# Reshaping a minibinder against a DUF86 protein

Let's begin with an arginine. It sits on a helix of our target, a DUF86 domain-containing protein from the TACK group, and it offers a partner both a positive charge and a long, greasy stalk. Facing it is a 94-residue minibinder. Every structure and binding effect you'll meet here is a computed prediction, and none is a measurement.

Here is the target: MNRRMRYLDKLRHIDKRISNIRRWLPELGDEKTKLAIYKAFQEIVEAIFDIIAMKLVDLRIPPKDNYANLEELERRGMMEGSLLDTLREANGLRNRLVHSYNTLSDEIALKSIELLLPKLERVREVMEGWI

And here is the starting binder: SLTEFQRFLEEIAELDDPEEVLRRAREYLARVSGQLRSFRSSRERLSEAEREEVDAMLILQGALRTLDPDAFRRFIREMRRSVARQAERRRRAQ

Computed backbone of the complex, before any changes:
Amino acid sequence: MNRRMRYLDKLRHIDKRISNIRRWLPELGDEKTKLAIYKAFQEIVEAIFDIIAMKLVDLRIPPKDNYANLEELERRGMMEGSLLDTLREANGLRNRLVHSYNTLSDEIALKSIELLLPKLERVREVMEGWI
Amino acid sequence: SLTEFQRFLEEIAELDDPEEVLRRAREYLARVSGQLRSFRSSRERLSEAEREEVDAMLILQGALRTLDPDAFRRFIREMRRSVARQAERRRRAQ
Repeated sequence: MNRRMRYLDKLRHIDKRISNIRRWLPELGDEKTKLAIYKAFQEIVEAIFDIIAMKLVDLRIPPKDNYANLEELERRGMMEGSLLDTLREANGLRNRLVHSYNTLSDEIALKSIELLLPKLERVREVMEGWI
Repeated sequence: SLTEFQRFLEEIAELDDPEEVLRRAREYLARVSGQLRSFRSSRERLSEAEREEVDAMLILQGALRTLDPDAFRRFIREMRRSVARQAERRRRAQ
């Protein structure tokens, strides 16, 4: 029960942050909103990979770094290749955004978030089916 | 291979034809796909520069799958600028 509630809490957080970005992205006009979008995206990706790591632990597979965990999902056929590619792309962007000297242009970052968002929602739906 | 990625971006950012940019990007990413998978599998052994370029290449793959040719050409120009700034930052940090 506590394990299931932790899964559900993370799924709800993902939903909230996806909703936030959907509202904020079309109305982006200042630095504060931009930073909020970046933070919300980071939280979505982190929560997704937390769930993946938790799922691997439930299967008695030692979790590793995020990319390695995706290779394990692929090997076990637990997620479609197109969604695994989505998560590889999202993890790449998250890594670039959290760097203290981020040199990625805002145009690249914001466009990438826009393109990823609907596919991250599909990942969330797949992970809900894991419970 | 990292020098190759920056060179690739410099080459295609100069092209005027968006369809040619898209075609060249598909060919490049297909050619390096095995290297990209290998780098992901061994990420802990990569330098910071290598990790940053792997992450950038993955972002580019996403754009390739979803953007129309005109939008993708603009994306390439921005990626070229971003990678160039990154390379300059690394040189100044030494």

That arginine is the target's Arg96, and the binder approaches its face of the protein mainly with helices 3 and 4. At each step we change the binder and compare the result with the parent sequence, meaning the best design so far.

## Phe75Leu

We start on binder helix 4, where Phe75 rests against the target's Ile108 and Lys111. Here is the call for Phe75Leu: predicted binding is down. The variant has no reliable placement on the target, so we can only infer that leucine covers this patch less well than the ring. We keep phenylalanine.

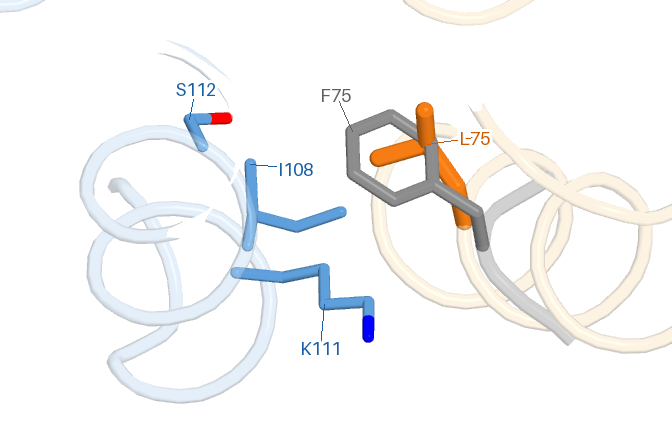
Phe75Leu laid onto the parent's pose near target Ile108, Lys111 and Ser112, with the old side chain gray, the new one orange and target residues blue. The close-ups each come from a single predicted structure, whose polar contacts are dashed; the text goes by what most predictions agree on, which may be fewer bonds.

## Asp55Thr

On helix 3, Asp55 hydrogen-bonds to the target's Tyr67 and lies against Gly92, Asn95 and Arg96. With Asp55Thr introduced, the predicted affinity falls sharply. No dependable binding arrangement emerges. Threonine is uncharged and branches close to the backbone, so it is probably a poor substitute for a carboxylate beside an arginine. Aspartate stays.

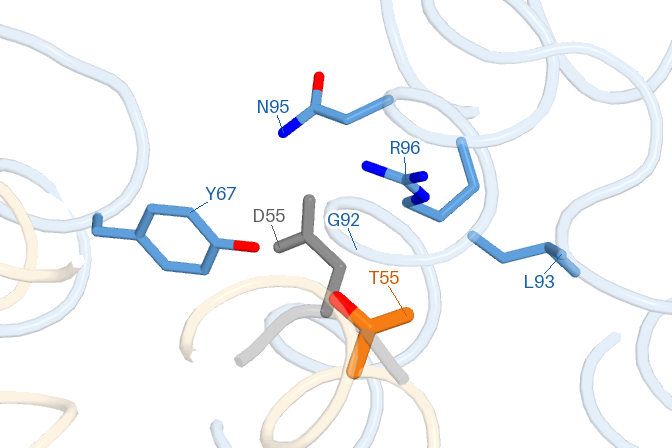
Asp55Thr with target Tyr67, Gly92, Asn95 and Arg96.

## Ala63Ile/Ser82Gln

Ala63, on helix 3, has no lasting contact, while Ser82, on helix 4, hydrogen-bonds to the backbone of target Thr103. With Ala63Ile/Ser82Gln, the binder may well bind less avidly, according to the prediction. Its position on the target becomes uncertain. Both side chains grow, so crowding is plausible, but we can't say at which site. We keep neither.

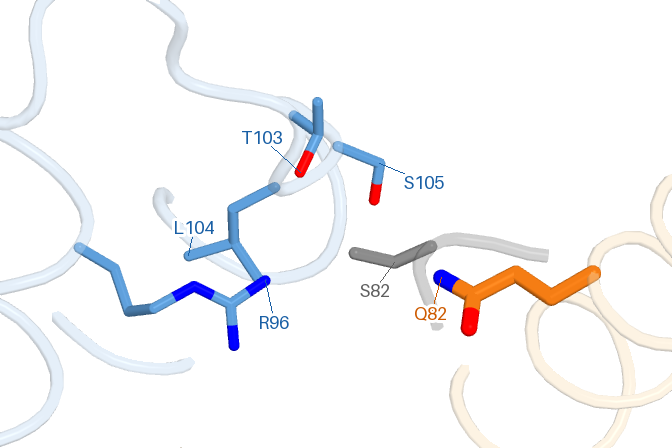
Ser82Gln laid onto the parent's pose near target Arg96, Thr103, Leu104 and Ser105.

## Asp55Leu/Leu58Trp

Now we take Asp55, with its bond to target Tyr67, together with Leu58, which leans on the target's Tyr67 and Arg88 a turn along helix 3. Here's the takeaway for Asp55Leu/Leu58Trp: modelled binding deteriorates badly. There is no trustworthy complex to inspect. Losing the carboxylate could do this, and so could adding a bulky ring. The parent sequence stands.

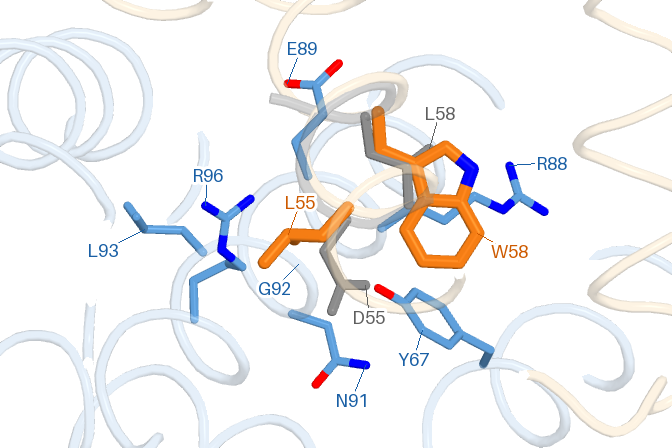
Asp55Leu/Leu58Trp laid onto the parent's pose near target Tyr67, Arg88, Glu89 and Arg96.

## Gly62Leu/Gln86Asp

Gly62, on helix 3, only grazes the target's Glu89, and Gln86, on helix 4, hydrogen-bonds to target Arg96. Here is the call for Gly62Leu/Gln86Asp: predicted binding is up, and by a lot.

Leu62 now nestles against the target's Glu89, Ser112 and Leu116. Asp86 forms a salt bridge with target Arg96, and binder Gln61 gains a hydrogen bond to target Glu89. One change seems to fill empty space while the other complements a charge, though we can't divide the credit. Both enter the parent sequence.

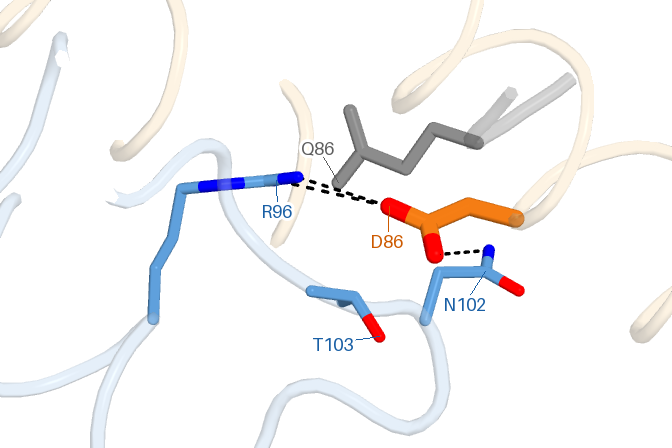
Gln86Asp with target Arg96, Asn102 and Thr103.

## Gln61Tyr/Leu62Ala

Next come those helix 3 neighbours: Gln61, bonded to target Glu89, and Leu62, seated among target Glu89, Ser112 and Leu116. With Gln61Tyr/Leu62Ala introduced, the computed affinity drops steeply. The binder finds no convincing placement. Alanine would presumably reopen the space leucine fills, but the tyrosine may contribute too. We discard the pair.

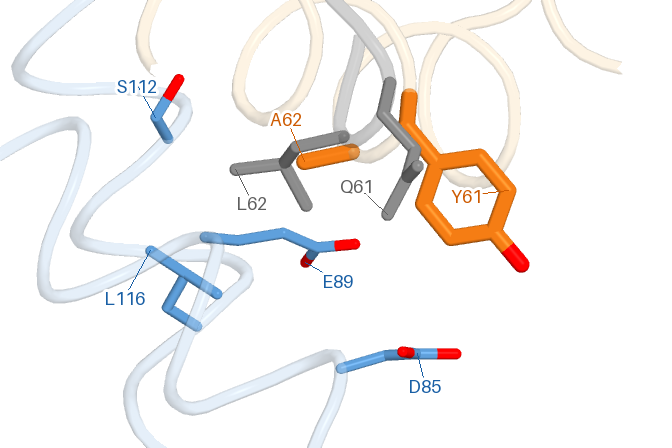
Gln61Tyr/Leu62Ala with target Asp85, Glu89, Ser112 and Leu116.

## Arg37Leu/Leu58Phe

Arg37, on helix 2, forms salt bridges with the target's Glu71 and Glu74, though it also sits near the positive Arg88. Leu58 touches target Tyr67 and Arg88. With Arg37Leu/Leu58Phe, the binder is predicted to bind less avidly.

Phe58 keeps the same partners and Leu37 touches target Arg88, but the salt bridges go, along with one from binder Arg40 to target Glu71. Lost charge pairing is a likely cost, although the ring may share the blame. Neither change survives.

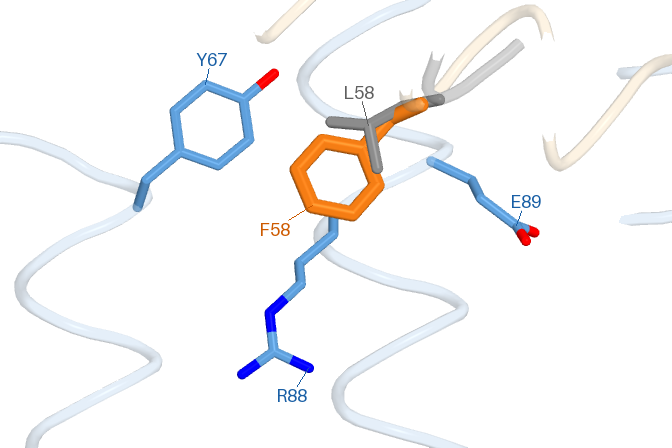
Leu58Phe with target Tyr67, Arg88 and Glu89.

## Leu62Tyr/Arg85Thr

Leu62 occupies its niche by target Glu89, Ser112 and Leu116. On helix 4, Arg85 touches the target's Asn102 and hydrogen-bonds to the backbone of Thr103. Here's the takeaway for Leu62Tyr/Arg85Thr: predicted binding deteriorates severely. We get no credible bound structure. Tyrosine may be too large for the niche, or threonine too short to reach the target's loop. We stay with the parent sequence.

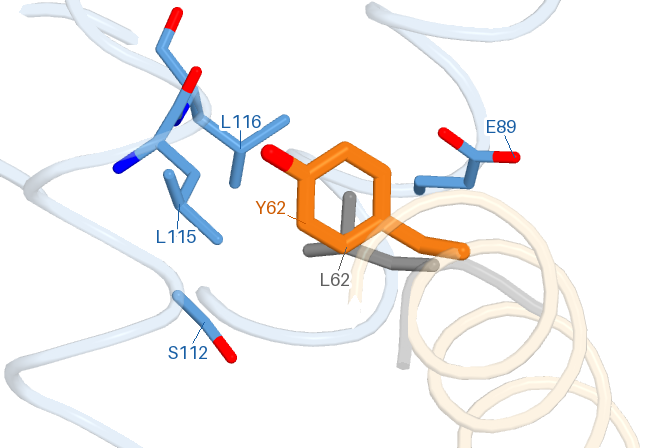
Leu62Tyr with target Glu89, Ser112, Leu115 and Leu116.

## Ala56Tyr/Arg89Gln

Ala56, on helix 3, just brushes target Arg96, and Arg89, on helix 4, has no persistent partner in this parent. Here is the call for Ala56Tyr/Arg89Gln: computed binding is up.

Tyr56 lies against the target's Arg96 and Leu104, while Gln89 hydrogen-bonds to target Asn102 and touches Thr103. Aromatic rings suit the flat face of an arginine, and glutamine suits a polar loop, so either could help. Some contacts elsewhere are traded, with binder Leu62 now reaching target Leu115. We carry both changes forward.

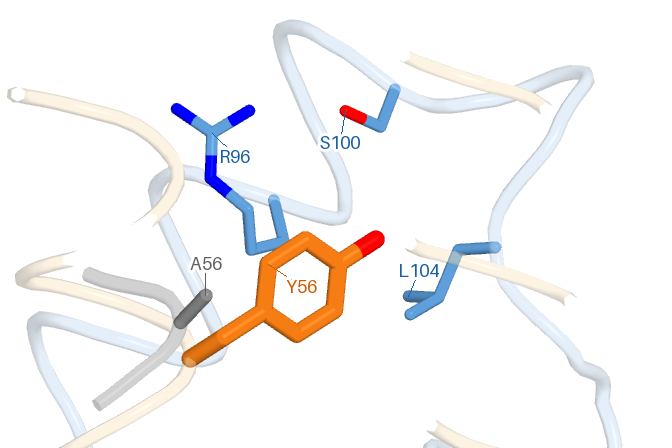
Ala56Tyr with target Arg96, Ser100 and Leu104.

## Leu62Val

Here Leu62 changes alone, starting from contacts with the target's Glu89, Ser112, Leu115 and Leu116. With Leu62Val introduced, the predicted affinity falls a long way.

Valine retains the other partners but loses target Ser112, and binder Arg65 loses its hydrogen bond to target Thr86. Being hydrophobic is apparently not enough: this niche seems to need leucine's length and shape. Leucine stays.

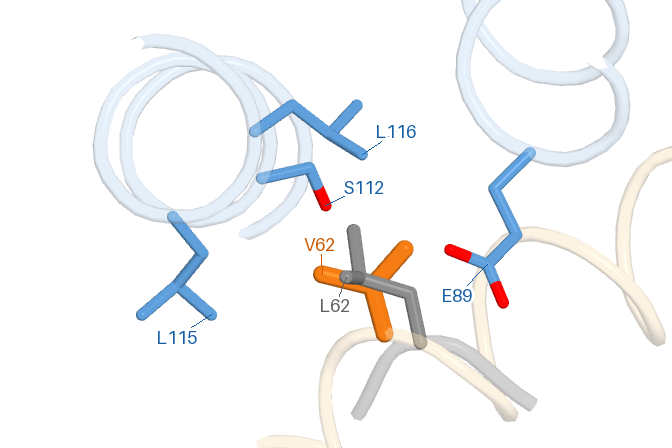
Leu62Val with target Glu89, Ser112, Leu115 and Leu116.

## Asp55Trp/Leu58Tyr

In this parent, Asp55 hydrogen-bonds to the target's Tyr67 and Asn95 and forms a salt bridge with Arg96. Leu58 still meets target Tyr67 and Arg88. With Asp55Trp/Leu58Tyr, the binder may well bind far less avidly, the prediction says.

Trp55 spreads over target Gly92, Leu93, Arg96 and Leu104, and Tyr58 adds target Glu89. But the aspartate's polar bonds vanish, and binder Ile59 loses touch with target Gly92 and Leu93. The rings probably displace better interactions than they supply. We take neither.

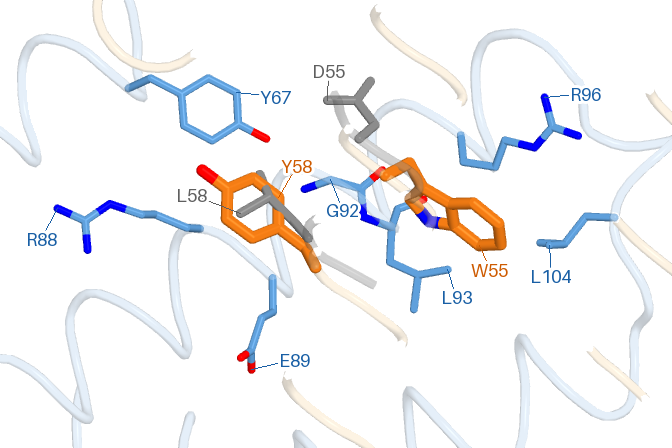
Asp55Trp/Leu58Tyr with target Tyr67, Arg88, Gly92 and Arg96.

## Arg43Lys/Asp86Asn

Arg43, in a binder loop, rests on target Tyr67, close to the like charge of Arg96. Asp86 by now hydrogen-bonds to the target's Ser100 and Thr103. Here's the takeaway for Arg43Lys/Asp86Asn: modelled binding deteriorates greatly.

Lys43 touches target Lys64 instead, Asn86 only skims target Arg96 and Ser100, and binder Arg85 loses its bond to target Thr103. Both swaps look conservative, yet the arginine's flat head or the aspartate's charge, or both, seem to matter. The parent sequence holds.

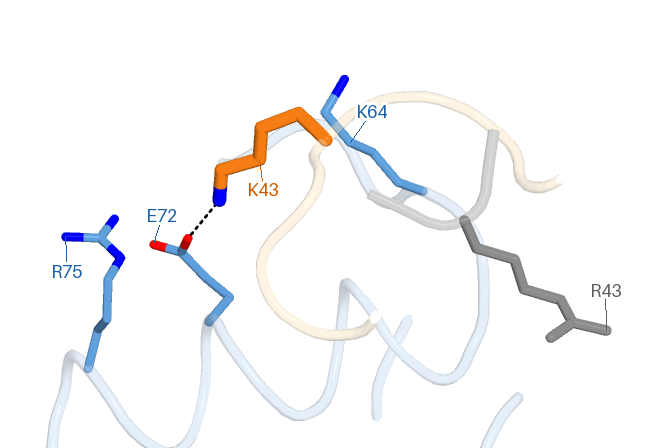
Arg43Lys with target Lys64, Glu72 and Arg75, the old binder laid onto the new pose.

## Leu62Arg/Phe75Tyr

Leu62 sits between target Glu89, Ser112, Leu115 and Leu116, and Phe75 lies on target Ile108. Here is the call for Leu62Arg/Phe75Tyr: predicted binding is far down.

Arg62 makes a salt bridge with target Glu89, Tyr75 touches target Glu107 and Ile108, and the binder adopts a different pose. The charge pair probably can't repay the lost leucine packing, though the tyrosine's role is unresolved. Both changes are dropped.

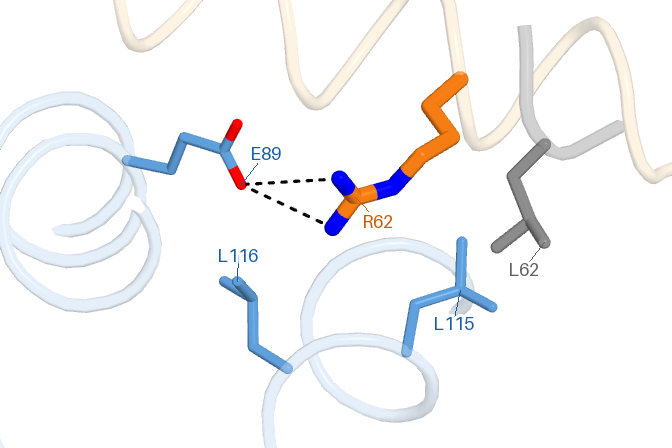
Leu62Arg with target Glu89, Leu115 and Leu116, the old binder laid onto the new pose.

## Thr66Val

Thr66, near the end of helix 3, touches the target's Leu115. With Thr66Val introduced, the computed affinity falls heavily.

Valine keeps target Leu115 and adds Lys111, but the binder shifts, separating its Leu62 from target Leu115 and its Tyr56 from target Leu104. Swapping a hydroxyl for a methyl may disturb how the helix seats, although the contacts don't reveal how. We keep threonine.

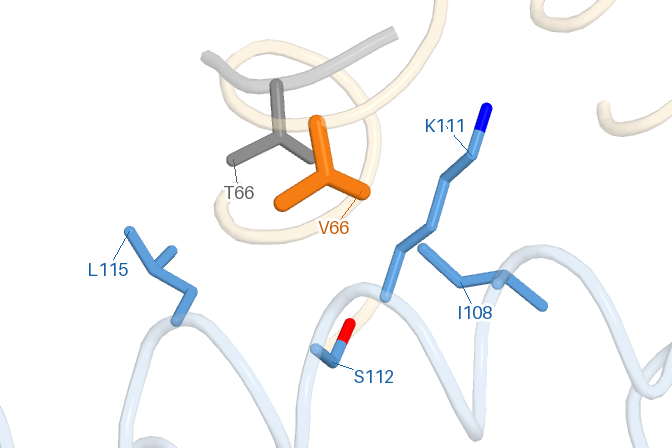
Thr66Val with target Ile108, Lys111, Ser112 and Leu115, the old binder laid onto the new pose.

## Arg74Met

Arg74, on helix 4, makes no sustained contact with the target. With Arg74Met, the binder is expected to bind less avidly. Methionine finds no regular partner either, so the contacts leave this result unexplained. Arginine remains.

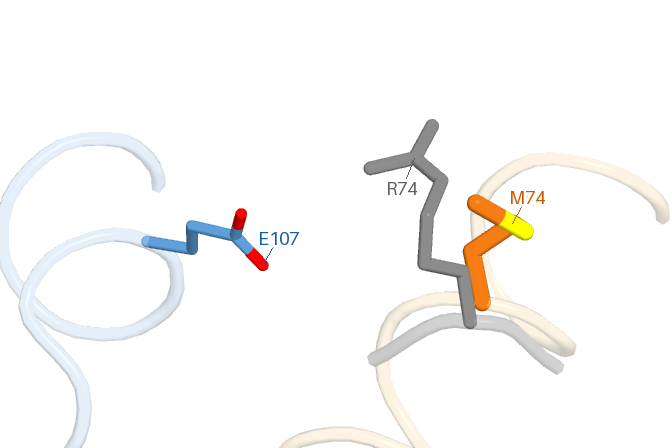
Arg74Met with target Glu107.

## Glu52Ala

Glu52, on helix 3, lies against target Arg96 without forming a salt bridge. Here's the takeaway for Glu52Ala: predicted binding improves.

Alanine still touches that arginine, while binder Tyr56 loses target Leu104 and binder Asp86 loses its bond to target Thr103. Those losses hardly explain a gain. Perhaps alanine steadies the helix, or spares an unpaired carboxylate from shedding water. It joins the parent sequence.

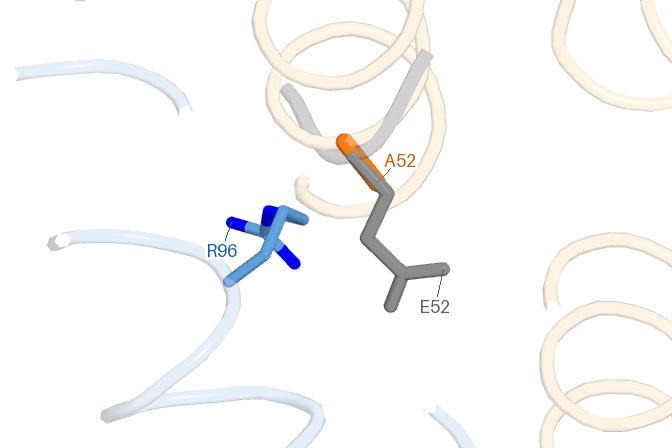
Glu52Ala with target Arg96.

## Glu78Leu

Glu78, on helix 4, touches the target's Glu107 and Ile108, putting like charges close together. Here is the call for Glu78Leu: modelled binding is essentially flat.

Leucine keeps both partners, and binder Arg74 gains a salt bridge to target Glu107, but binder Phe75 loses target Lys111. The gains and losses may cancel. We leave glutamate in place.

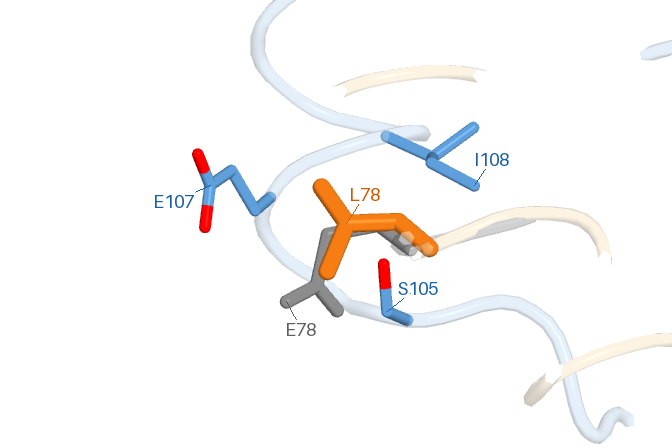
Glu78Leu with target Ser105, Glu107 and Ile108.

## Arg51Gln

Arg51, on helix 3, has no consistent target partner. With Arg51Gln introduced, the predicted affinity holds about steady. Glutamine has no partner either, which fits a position outside the interface. The parent sequence is unchanged.

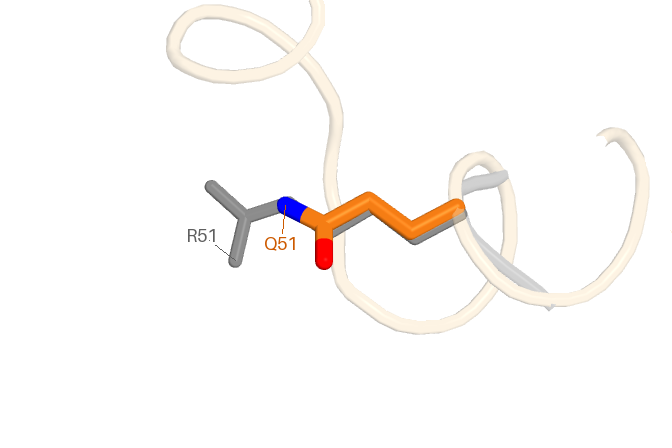
Arg51Gln, with no target residue close enough to draw.

## Arg51Gln/Leu58Tyr

Now we pair that change at the unengaged Arg51 with one at Leu58, which sits against target Tyr67 and Arg88. With Arg51Gln/Leu58Tyr, the prediction is that the binder binds less avidly.

Gln51 faintly contacts target Tyr67 and Asn95, and Tyr58 extends to target Glu89. Elsewhere, binder Ala52, Phe75 and Asp86 lose target Arg96, Lys111 and Ser100, respectively. Since Arg51Gln alone is about neutral, tyrosine is the likely cause, perhaps because its bulk unsettles the fit. We keep neither.

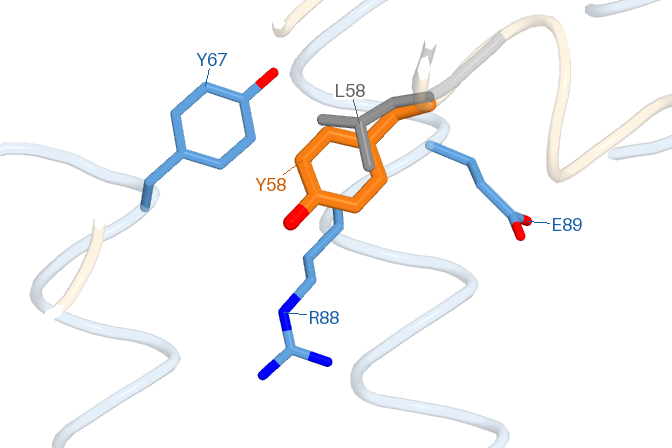
Leu58Tyr with target Tyr67, Arg88 and Glu89.

## What this target wants

The best design carries Glu52Ala/Ala56Tyr/Gly62Leu/Gln86Asp/Arg89Gln. It is predicted to bind far better than the start, with a confidently modelled interface.

Here is its sequence: SLTEFQRFLEEIAELDDPEEVLRRAREYLARVSGQLRSFRSSRERLSEAERAEVDYMLILQLALRTLDPDAFRRFIREMRRSVARDAEQRRRAQ

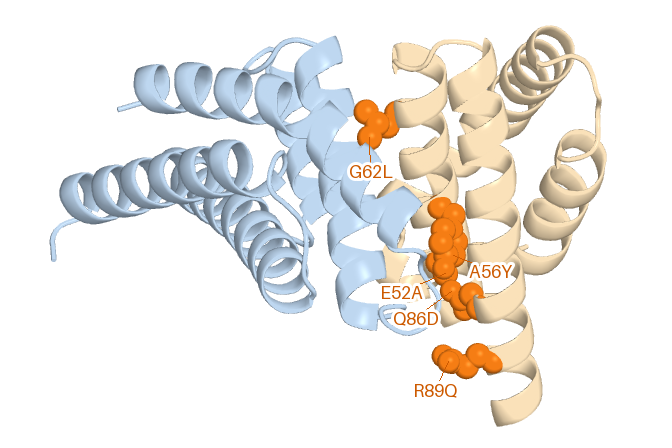
The whole final complex, with the target pale blue, the binder pale orange and side chains that differ from the start as orange spheres.

So what do the predictions favor? Around the target's Arg96, they favor binder Asp55 for charge pairing and hydrogen bonds, with a small Ala52 and an aromatic Tyr56 alongside. Along the target's Ser100 to Ser105 loop, they favor polar partners: binder Ser82, Arg85, Asp86 and Gln89. Remember that Tyr56 and those loop-facing positions were only ever changed in pairs.

At the target's Leu115 and Leu116, they favor leucine at binder position 62, with Thr66 nearby. They also favor binder Phe75 over target Ile108, and binder Leu58 against target Tyr67 and Arg88.

As for what to avoid, the predictions argue against removing the binder's charge at 55, putting rings at 58, or replacing leucine at 62. Even mild-looking swaps, such as Thr66Val, can be costly. This target appears to reward a close fit more than extra bulk.